A tyrosine stands out from a helix of ribonuclease HII, offering a binder both an aromatic ring to lean on and a hydroxyl group for hydrogen bonding. This enzyme, from Betaproteobacteria, is our target, and its partner is a 64-residue minibinder. Every structure and outcome here is computed, and none has been confirmed by experiment.

Target sequence: MKIGIDEVGRGCVAGPVVAAAVVIDESFDVLVSDSKLLSAKRRESLDKEIKKKCVDFSISVINSKIVDEINIHKASLLAMEQAYINLCHQSGSIKCDGKFTPKIDGAVAHVNGDKLYTEISAASIIAKVYRDHLMNYISLKYPDYHFDKHKGYLTKLHLEAIEQYGPCNIHRLTFKPFS

Starting binder: MDYSKIVPLWDDDGDLVYEELSPDERRTAEEDGDEVTITVTDEHGRVLRRQRYRVVNDIPVLIR

Predicted starting complex, target first:
């Protein structure tokens, strides 16, 4: 079996880091691609298909307060580790996106792994869809910041809201523009 | 969706609450309408914690 792990939301100034782990076998035939190159509608369609055809998957969420407490590098690695720990099927070749390996025995990190390996690309899609849905839900709680549009990235729209209203509870206070 | 596959907590204020799993913990989900109960057990089946969530747009939001 193959296990792919990826995270999303590392570069945001608000909201959680989300990771996913996906387990696939030889029967997995979903054609996946880099999650950031897909339309939201295509990405959501692939998310459903991956979940239907994968052997197992898991999603982890590390909130903005923990990101501020332990830093973004450690938070990203922790998110990937937690997604793996929550799998029911943990055996196989384990590939993670990025330069650094989380604390997972036998895992190998692959720069641009989401472009190179189907299992990592599948994990990237699941993480992205969940985080986008989560940020849409958060926008109902904090409507003045427009999280449904920028998903926590520091766009002009987001910066204008921060200048007008200050930070809200999910902002990463150790990130620009706060630090 | 099997909500035991997601490792987050929302509190009743709508904030994300961090939860870290130990490798010997297992999660199961029991759905009842728009609510889900997540039970965490040790490797021997002892219940360590049980928490209720309301599902809103596929997001489990903690209610206790």
């Amino acid at each position: 079996m193959k296990i792919g792990i990826d995270e999303v939301g590392r570069g945001c100034v608000a909201g959680p880091v989300v990771a996913a782990a996906v387990v696939i076998d030889e029967s997995f035939d979903v054609l996946v691609s880099d999650s950031k190159l897909l339309s939201a509608k295509r990405r959501e369609s692939l998310d459903k298909e991956i979940k239907k055809k994968c052997v197992d998957f898991s999603i982890s969420v590390i909130n903005s307060k923990i990101v501020d407490e332990i830093n973004i590098h450690k938070a990203s690695l922790l998110a990937m580790e937690q997604a793996y720990i929550n799998l029911c099927h943990q055996s196989g070749s384990i590939k993670c996106d990025g330069k650094f390996t989380p604390k997972i025995d036998g895992a190998v990190a692959h720069v641009n792994g989401d472009k190179l390996y189907t299992e990592i690309s599948a994990a990237s899609i699941i993480a992205k869809v969940y985080r986008d849905h989560l940020m849409n839900y958060i926008s109902l709680k904090y409507p003045d910041y427009h999280f449904d549009k920028h998903k926590g990235y520091l766009t002009k729209l987001h910066l204008e809201a921060i200048e007008q209203y200050g930070p809200c509870n999910i902002h990463r206070l150790t990130f620009k523009p706060f630090s | 969706m099997d909500y035991s596959k997601i490792v987050p907590l929302w509190d009743d204020d709508g904030d994300l609450v961090y939860e870290e799993l130990s490798p010997d913990e297992r999660r199961t989900a029991e759905e009842d309408g728009d609510e889900v109960t997540i039970t965490v057990t040790d490797e021997h089946g002892r219940v360590l914690r049980r928490q209720r969530y309301r599902v809103v747009n596929d997001i489990p939001v903690l209610i206790r």

The tyrosine is the target's Tyr137, which shares a largely hydrophobic surface with Tyr130, Leu134 and Ile138. Nearby runs a target strand, Asp56 to Ile62, and the binder's first strand pairs with it. Both chains have an Ile59 and a Val61, so watch which is meant. Each step makes replacements in the working design, the best binder so far.

Introduce Pro8Leu and what you get is a predicted improvement in binding. Both residues rest against the target's Val61, so the contacts alone don't explain the gain. Leucine may suit this strand position because it reaches farther and frees the backbone from proline's ring. It joins the working design.

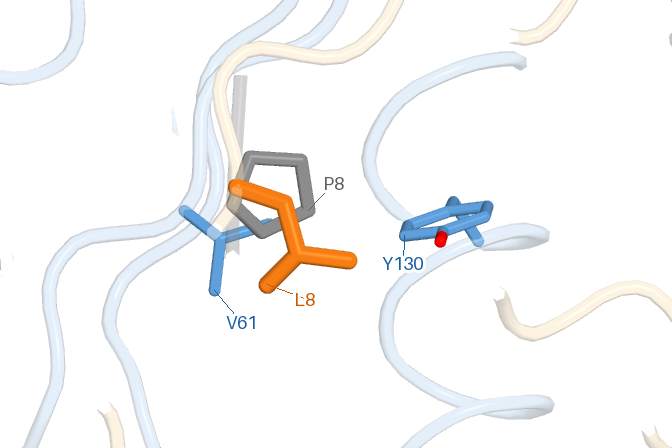
Pro8Leu beside target Val61 and Tyr130, with the old side chain gray, the new one orange and target residues blue. Throughout, dashed lines are the polar contacts of just the one model drawn; the text goes by what most predictions agree on, which may be fewer bonds.

On this prediction, Leu9Met/Trp10Glu would make binding far weaker, and no reliable complex emerges. The binder's Leu9 has no lasting contact to lose, but its Trp10 lies against the target's Tyr137 and Ile138. Putting a charge on that oily surface is the likelier problem, though this pair alone can't settle it.

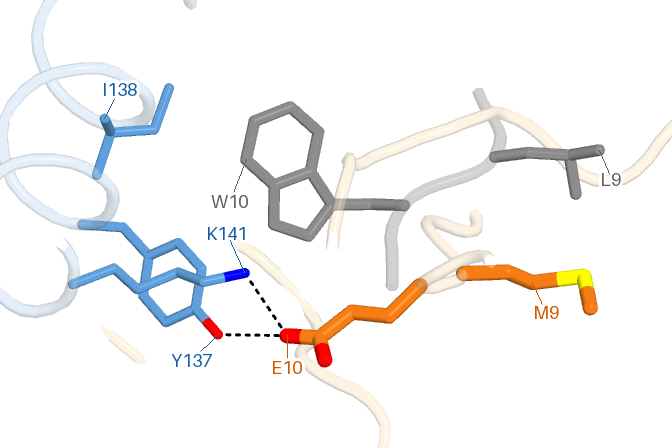
Leu9Met/Trp10Glu with target Tyr137, Ile138 and Lys141.

Evaluated by itself, Leu9Met is predicted to bind more strongly than the working design, and it is kept. Neither side chain holds a steady contact with the target at this stage, so the reason is unclear. The result does point to Trp10Glu as the trouble in the previous step.

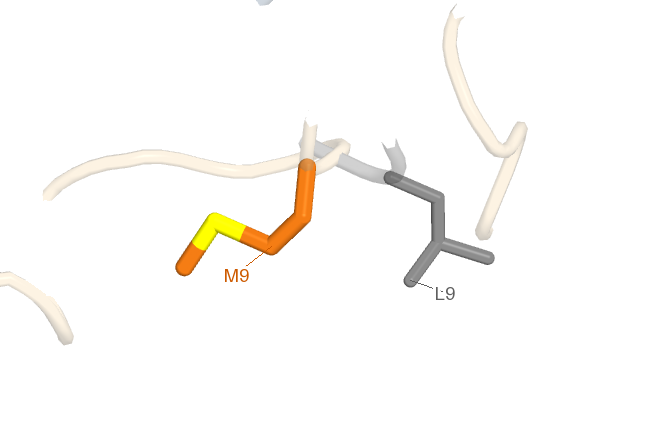
Leu9Met, with no target residue near enough to be drawn.

With Trp10Glu/Glu31Gln, the binder is expected to bind less tightly. Glutamate still reaches the target's Tyr137 and Ile138, but it loses tryptophan's contact with Leu134. Binder position 31 stays clear of the target either way, so the missing ring is the more plausible cause.

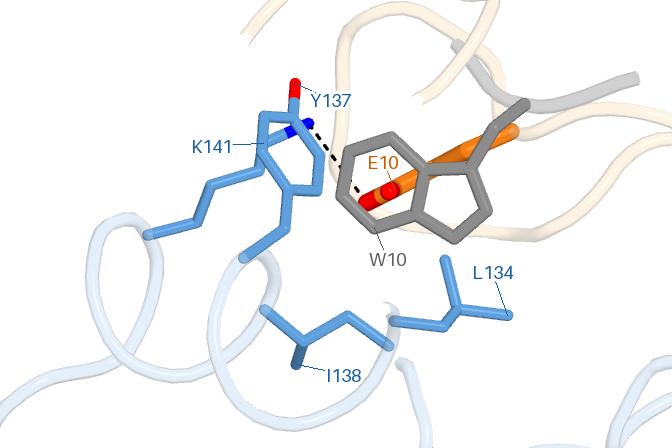
Trp10Glu against target Leu134, Tyr137, Ile138 and Lys141.

Consider Lys5Phe/Asp13Ser, which is predicted to worsen binding greatly and leaves the binder without a dependable placement. The binder's Lys5 forms a salt bridge with the target's Asp56, lies against Phe57, and hydrogen-bonds through the backbone with Ser58, Ile59 and Asn86. Phenylalanine cannot supply that charge. The binder's Asp13 has a backbone hydrogen bond with target Tyr142, so either replacement could contribute.

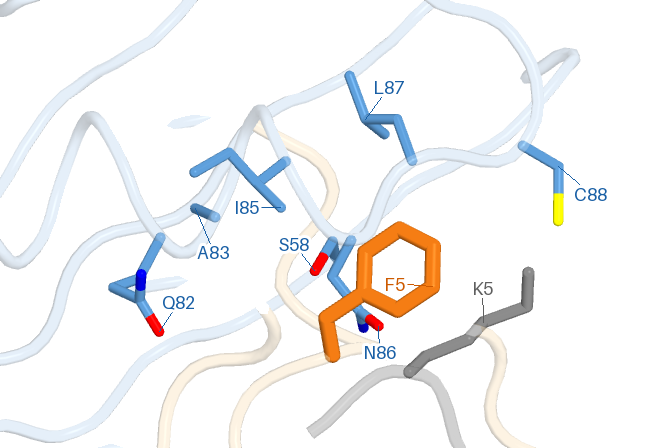
Lys5Phe laid onto the earlier pose, near target Ser58, Gln82, Ile85 and Asn86.

For Ile6Asp/Ile59Tyr, the computed call is much weaker binding, with no trustworthy pose. The binder's Ile6 touches target Ile59 and Tyr130, while its own Ile59 nestles among target Tyr130, His133, Leu134 and Tyr137. A buried charge and a bulkier ring could each upset this hydrophobic cluster.

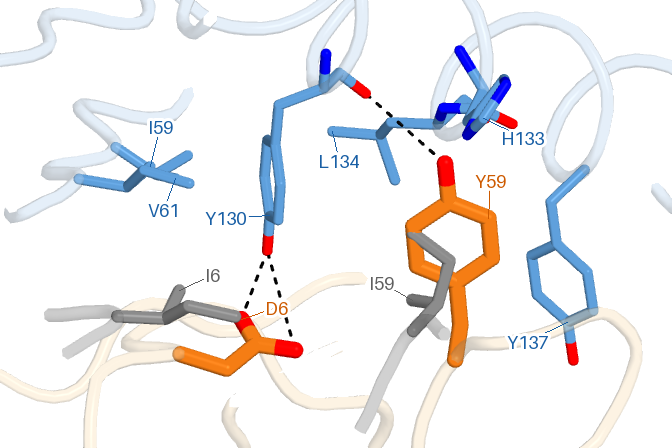
Ile6Asp/Ile59Tyr among target Ile59, Val61, Tyr130, His133, Leu134 and Tyr137.

Introduce Trp10Glu/Glu19Asn and predicted binding falls steeply, leaving the pose uncertain. The binder's Glu19 only grazes target Gln82, whereas Trp10 covers Leu134, Tyr137 and Ile138. Trp10Glu has now fared badly with different partners, which suggests that this patch prefers a broad nonpolar ring to a carboxylate.

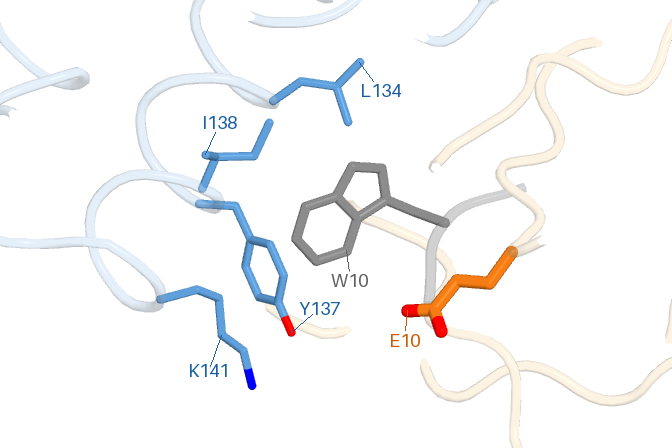
Trp10Glu laid onto the earlier pose, beside target Leu134, Tyr137, Ile138 and Lys141.

On this prediction, Met1Ser/Leu8Val would make binding weaker. Serine gives up methionine's contact with the target's Phe57, and valine still meets target Val61, though with a shorter side chain. Both replacements trim hydrophobic surface, and their shares of the loss can't be separated.

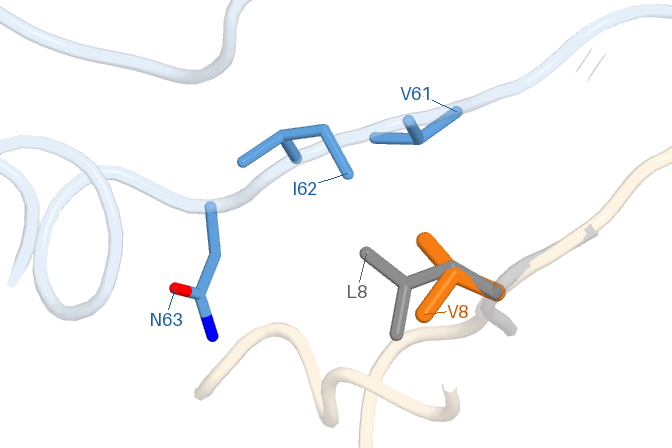
Leu8Val near target Val61, Ile62 and Asn63.

Evaluated next, Tyr18Leu is predicted to bind about as strongly as the working design, so tyrosine stays. Leucine lets go of the target's Ile62 and Ile66, while the binder's Met9 picks up Gln82 and its Trp10 picks up Asn63. Those gains may offset the loss, or the ring may contribute little.

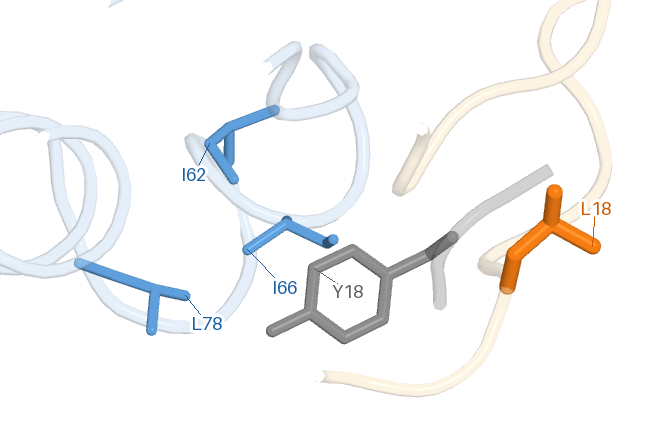
Tyr18Leu with target Ile62, Ile66 and Leu78.

With Lys5Tyr, the binder is expected to bind far less tightly, and it finds no convincing position on the target. Here lysine is replaced alone, so its role is easier to read. Tyrosine cannot form the salt bridge with target Asp56, and its bulk may also disturb the backbone hydrogen bonds nearby.

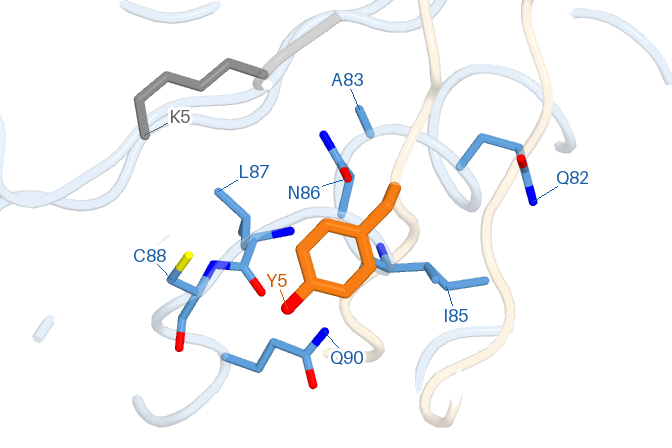
Lys5Tyr laid onto the earlier pose, near target Gln82, Ile85, Asn86 and Gln90.

Consider Val17Ile/Glu20Pro, which improves predicted binding and is carried forward. Isoleucine brushes the target's Asn63 and Ile66, where valine had no steady contact, and proline only skims the Gln82 that glutamate leaned on. Elsewhere, binder Met9 gains target Gln82 and Trp10 gains Asn63, while Asp15 loses a hydrogen bond to Asn169. A stiffer loop may help, but neither replacement can be credited alone.

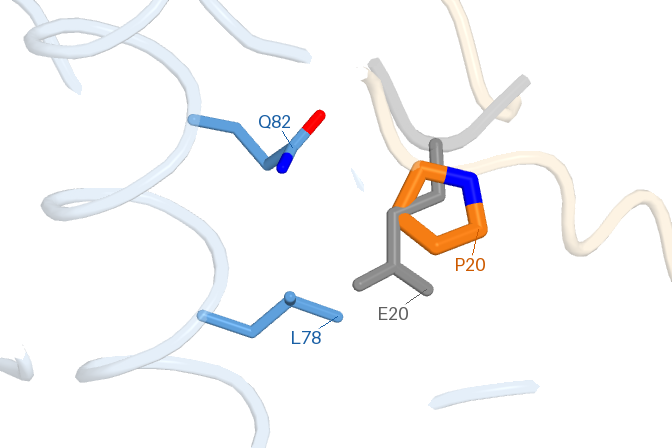
Glu20Pro beside target Leu78 and Gln82.

For Lys5Val/Leu8Tyr, the forecast is a large loss of binding, without a credible complex. Tyrosine may crowd the spot where leucine meets target Val61, and valine removes the charge facing target Asp56. Small and large substitutes for Lys5 have now both appeared in poor designs, which suggests that its charge and reach matter.

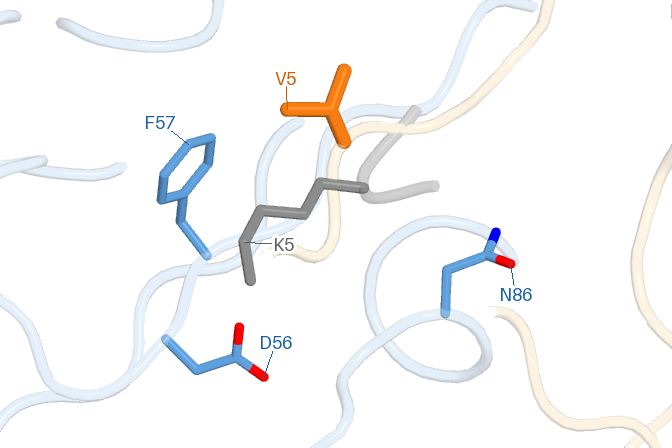
Lys5Val with target Asp56, Phe57 and Asn86.

Introduce Asp15Asn and the result is a modelled decline in binding. Asparagine hydrogen-bonds to the target's Asn169, but the position's backbone bond with Asn63 disappears. Binder Met9 also loses target Gln82, and Trp10 loses Pro16. Removing the charge seems to shift the loop at its neighbours' expense.

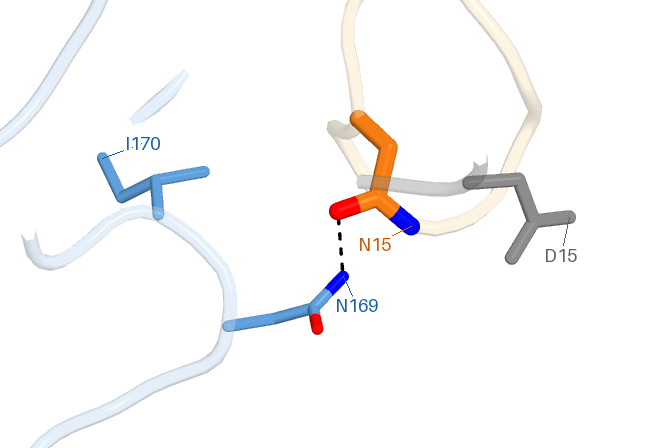
Asp15Asn near target Asn169 and Ile170, with the old binder laid onto the new pose.

On this prediction, Val56Glu would weaken binding. Glutamate keeps valine's contact with the target's Tyr137 and even adds a hydrogen bond to it. Stripping water from a carboxylate beside the ring may cost more than that bond returns.

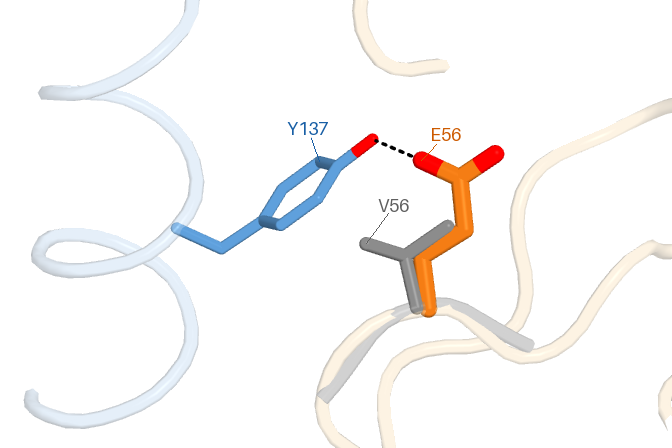
Val56Glu against target Tyr137.

Evaluated together, Ile6Tyr/Ile59Ser are predicted to bind much more weakly than the working design, and the pose becomes unreliable. Tyrosine adds bulk by the target's Ile59 and Tyr130, while serine is small and polar for the surface around Leu134 and Tyr137. As before, the cluster seems to favor the isoleucines, though neither has been replaced separately.

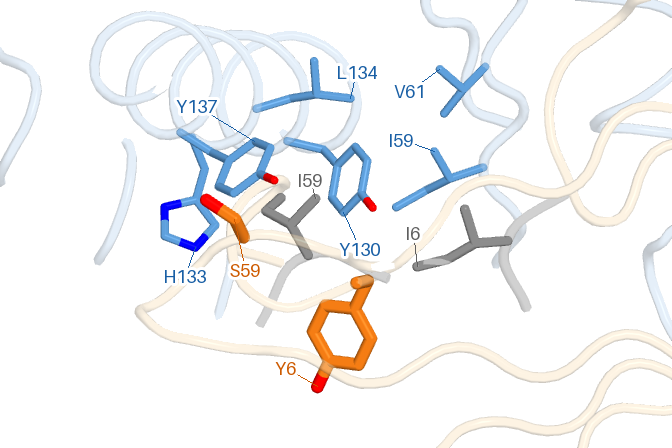
Ile6Tyr/Ile59Ser laid onto the earlier pose, among target Ile59, Tyr130, His133, Leu134 and Tyr137.

With Val7Asn, the binder is expected to hold less tightly. Valine pairs backbone to backbone with the target's Ile59 and Val61 and touches Ser60 and Asn86. Asparagine keeps Ser60 and bonds to the backbone of target Val61, but the regular pairing is lost, as is binder Met9's hold on target Val61 and Ile62. New polar contacts from binder Asp13 and Asp15, around target Lys141 and Tyr142, don't compensate. Valine's preference for strands probably helps keep the chains aligned.

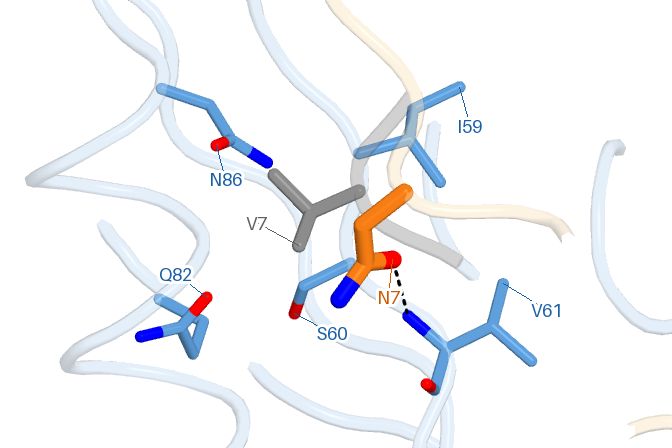
Val7Asn with target Ile59, Ser60, Val61, Gln82 and Asn86.

Consider Met9Ile/Leu21Val, which lowers predicted binding. By now the binder's Met9 pairs with the backbone of target Val61 and Asn63 and reaches Ile62, Ile66, Leu78 and Gln82. The shorter isoleucine keeps all of these but Leu78. Valine preserves leucine's contacts with target Gln82, Ile85 and Asn86, yet binder Asp12 loses Tyr137 and Lys141. Lost reach is a plausible cause, although the two replacements remain entangled.

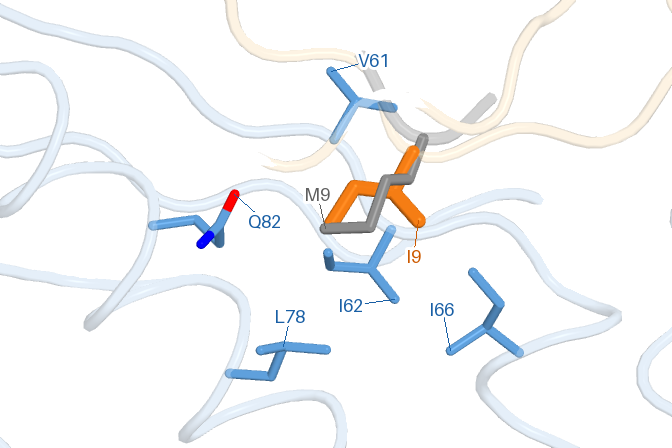
Met9Ile among target Val61, Ile62, Ile66, Leu78 and Gln82.

The best design overall carries Pro8Leu/Leu9Met/Val17Ile/Glu20Pro. It is predicted to bind far better than the starting binder, with a confidently modelled interface.

Final binder: MDYSKIVLMWDDDGDLIYEPLSPDERRTAEEDGDEVTITVTDEHGRVLRRQRYRVVNDIPVLIR

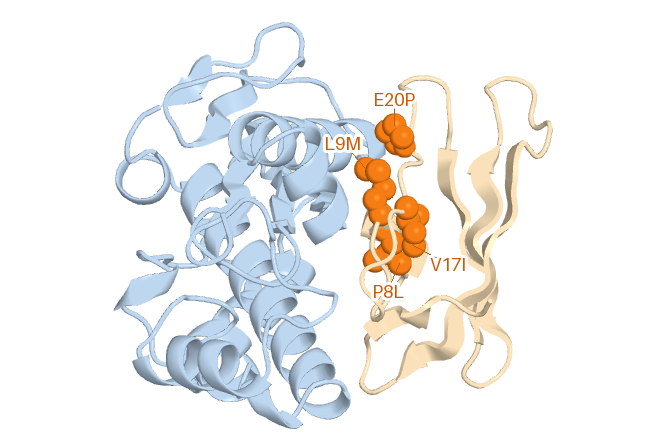
The final complex, with the target pale blue, the binder pale orange and side chains that differ from the start as orange spheres.

What the predictions favor against this target is a well-paired strand with nonpolar side chains around it. On the binder, that means lysine at position 5 facing target Asp56, strand-forming valine at 7, leucine at 8 against target Val61, and a long, flexible methionine at 9 reaching toward Leu78. The target's surface from Tyr130 to Ile138 appears to want tryptophan at binder position 10, isoleucines at 6 and 59, and valine at 56. In the binder's loop, aspartate is preferred to asparagine at 15, Ile17 and Pro20 help as a pair, and position 18 tolerates leucine.

The predictions argue against removing the charge at binder position 5, loosening the strand pairing, or placing carboxylates on the target's hydrophobic patch. Even a new hydrogen bond to Tyr137 can come with weaker predicted binding when it takes the place of a nonpolar side chain.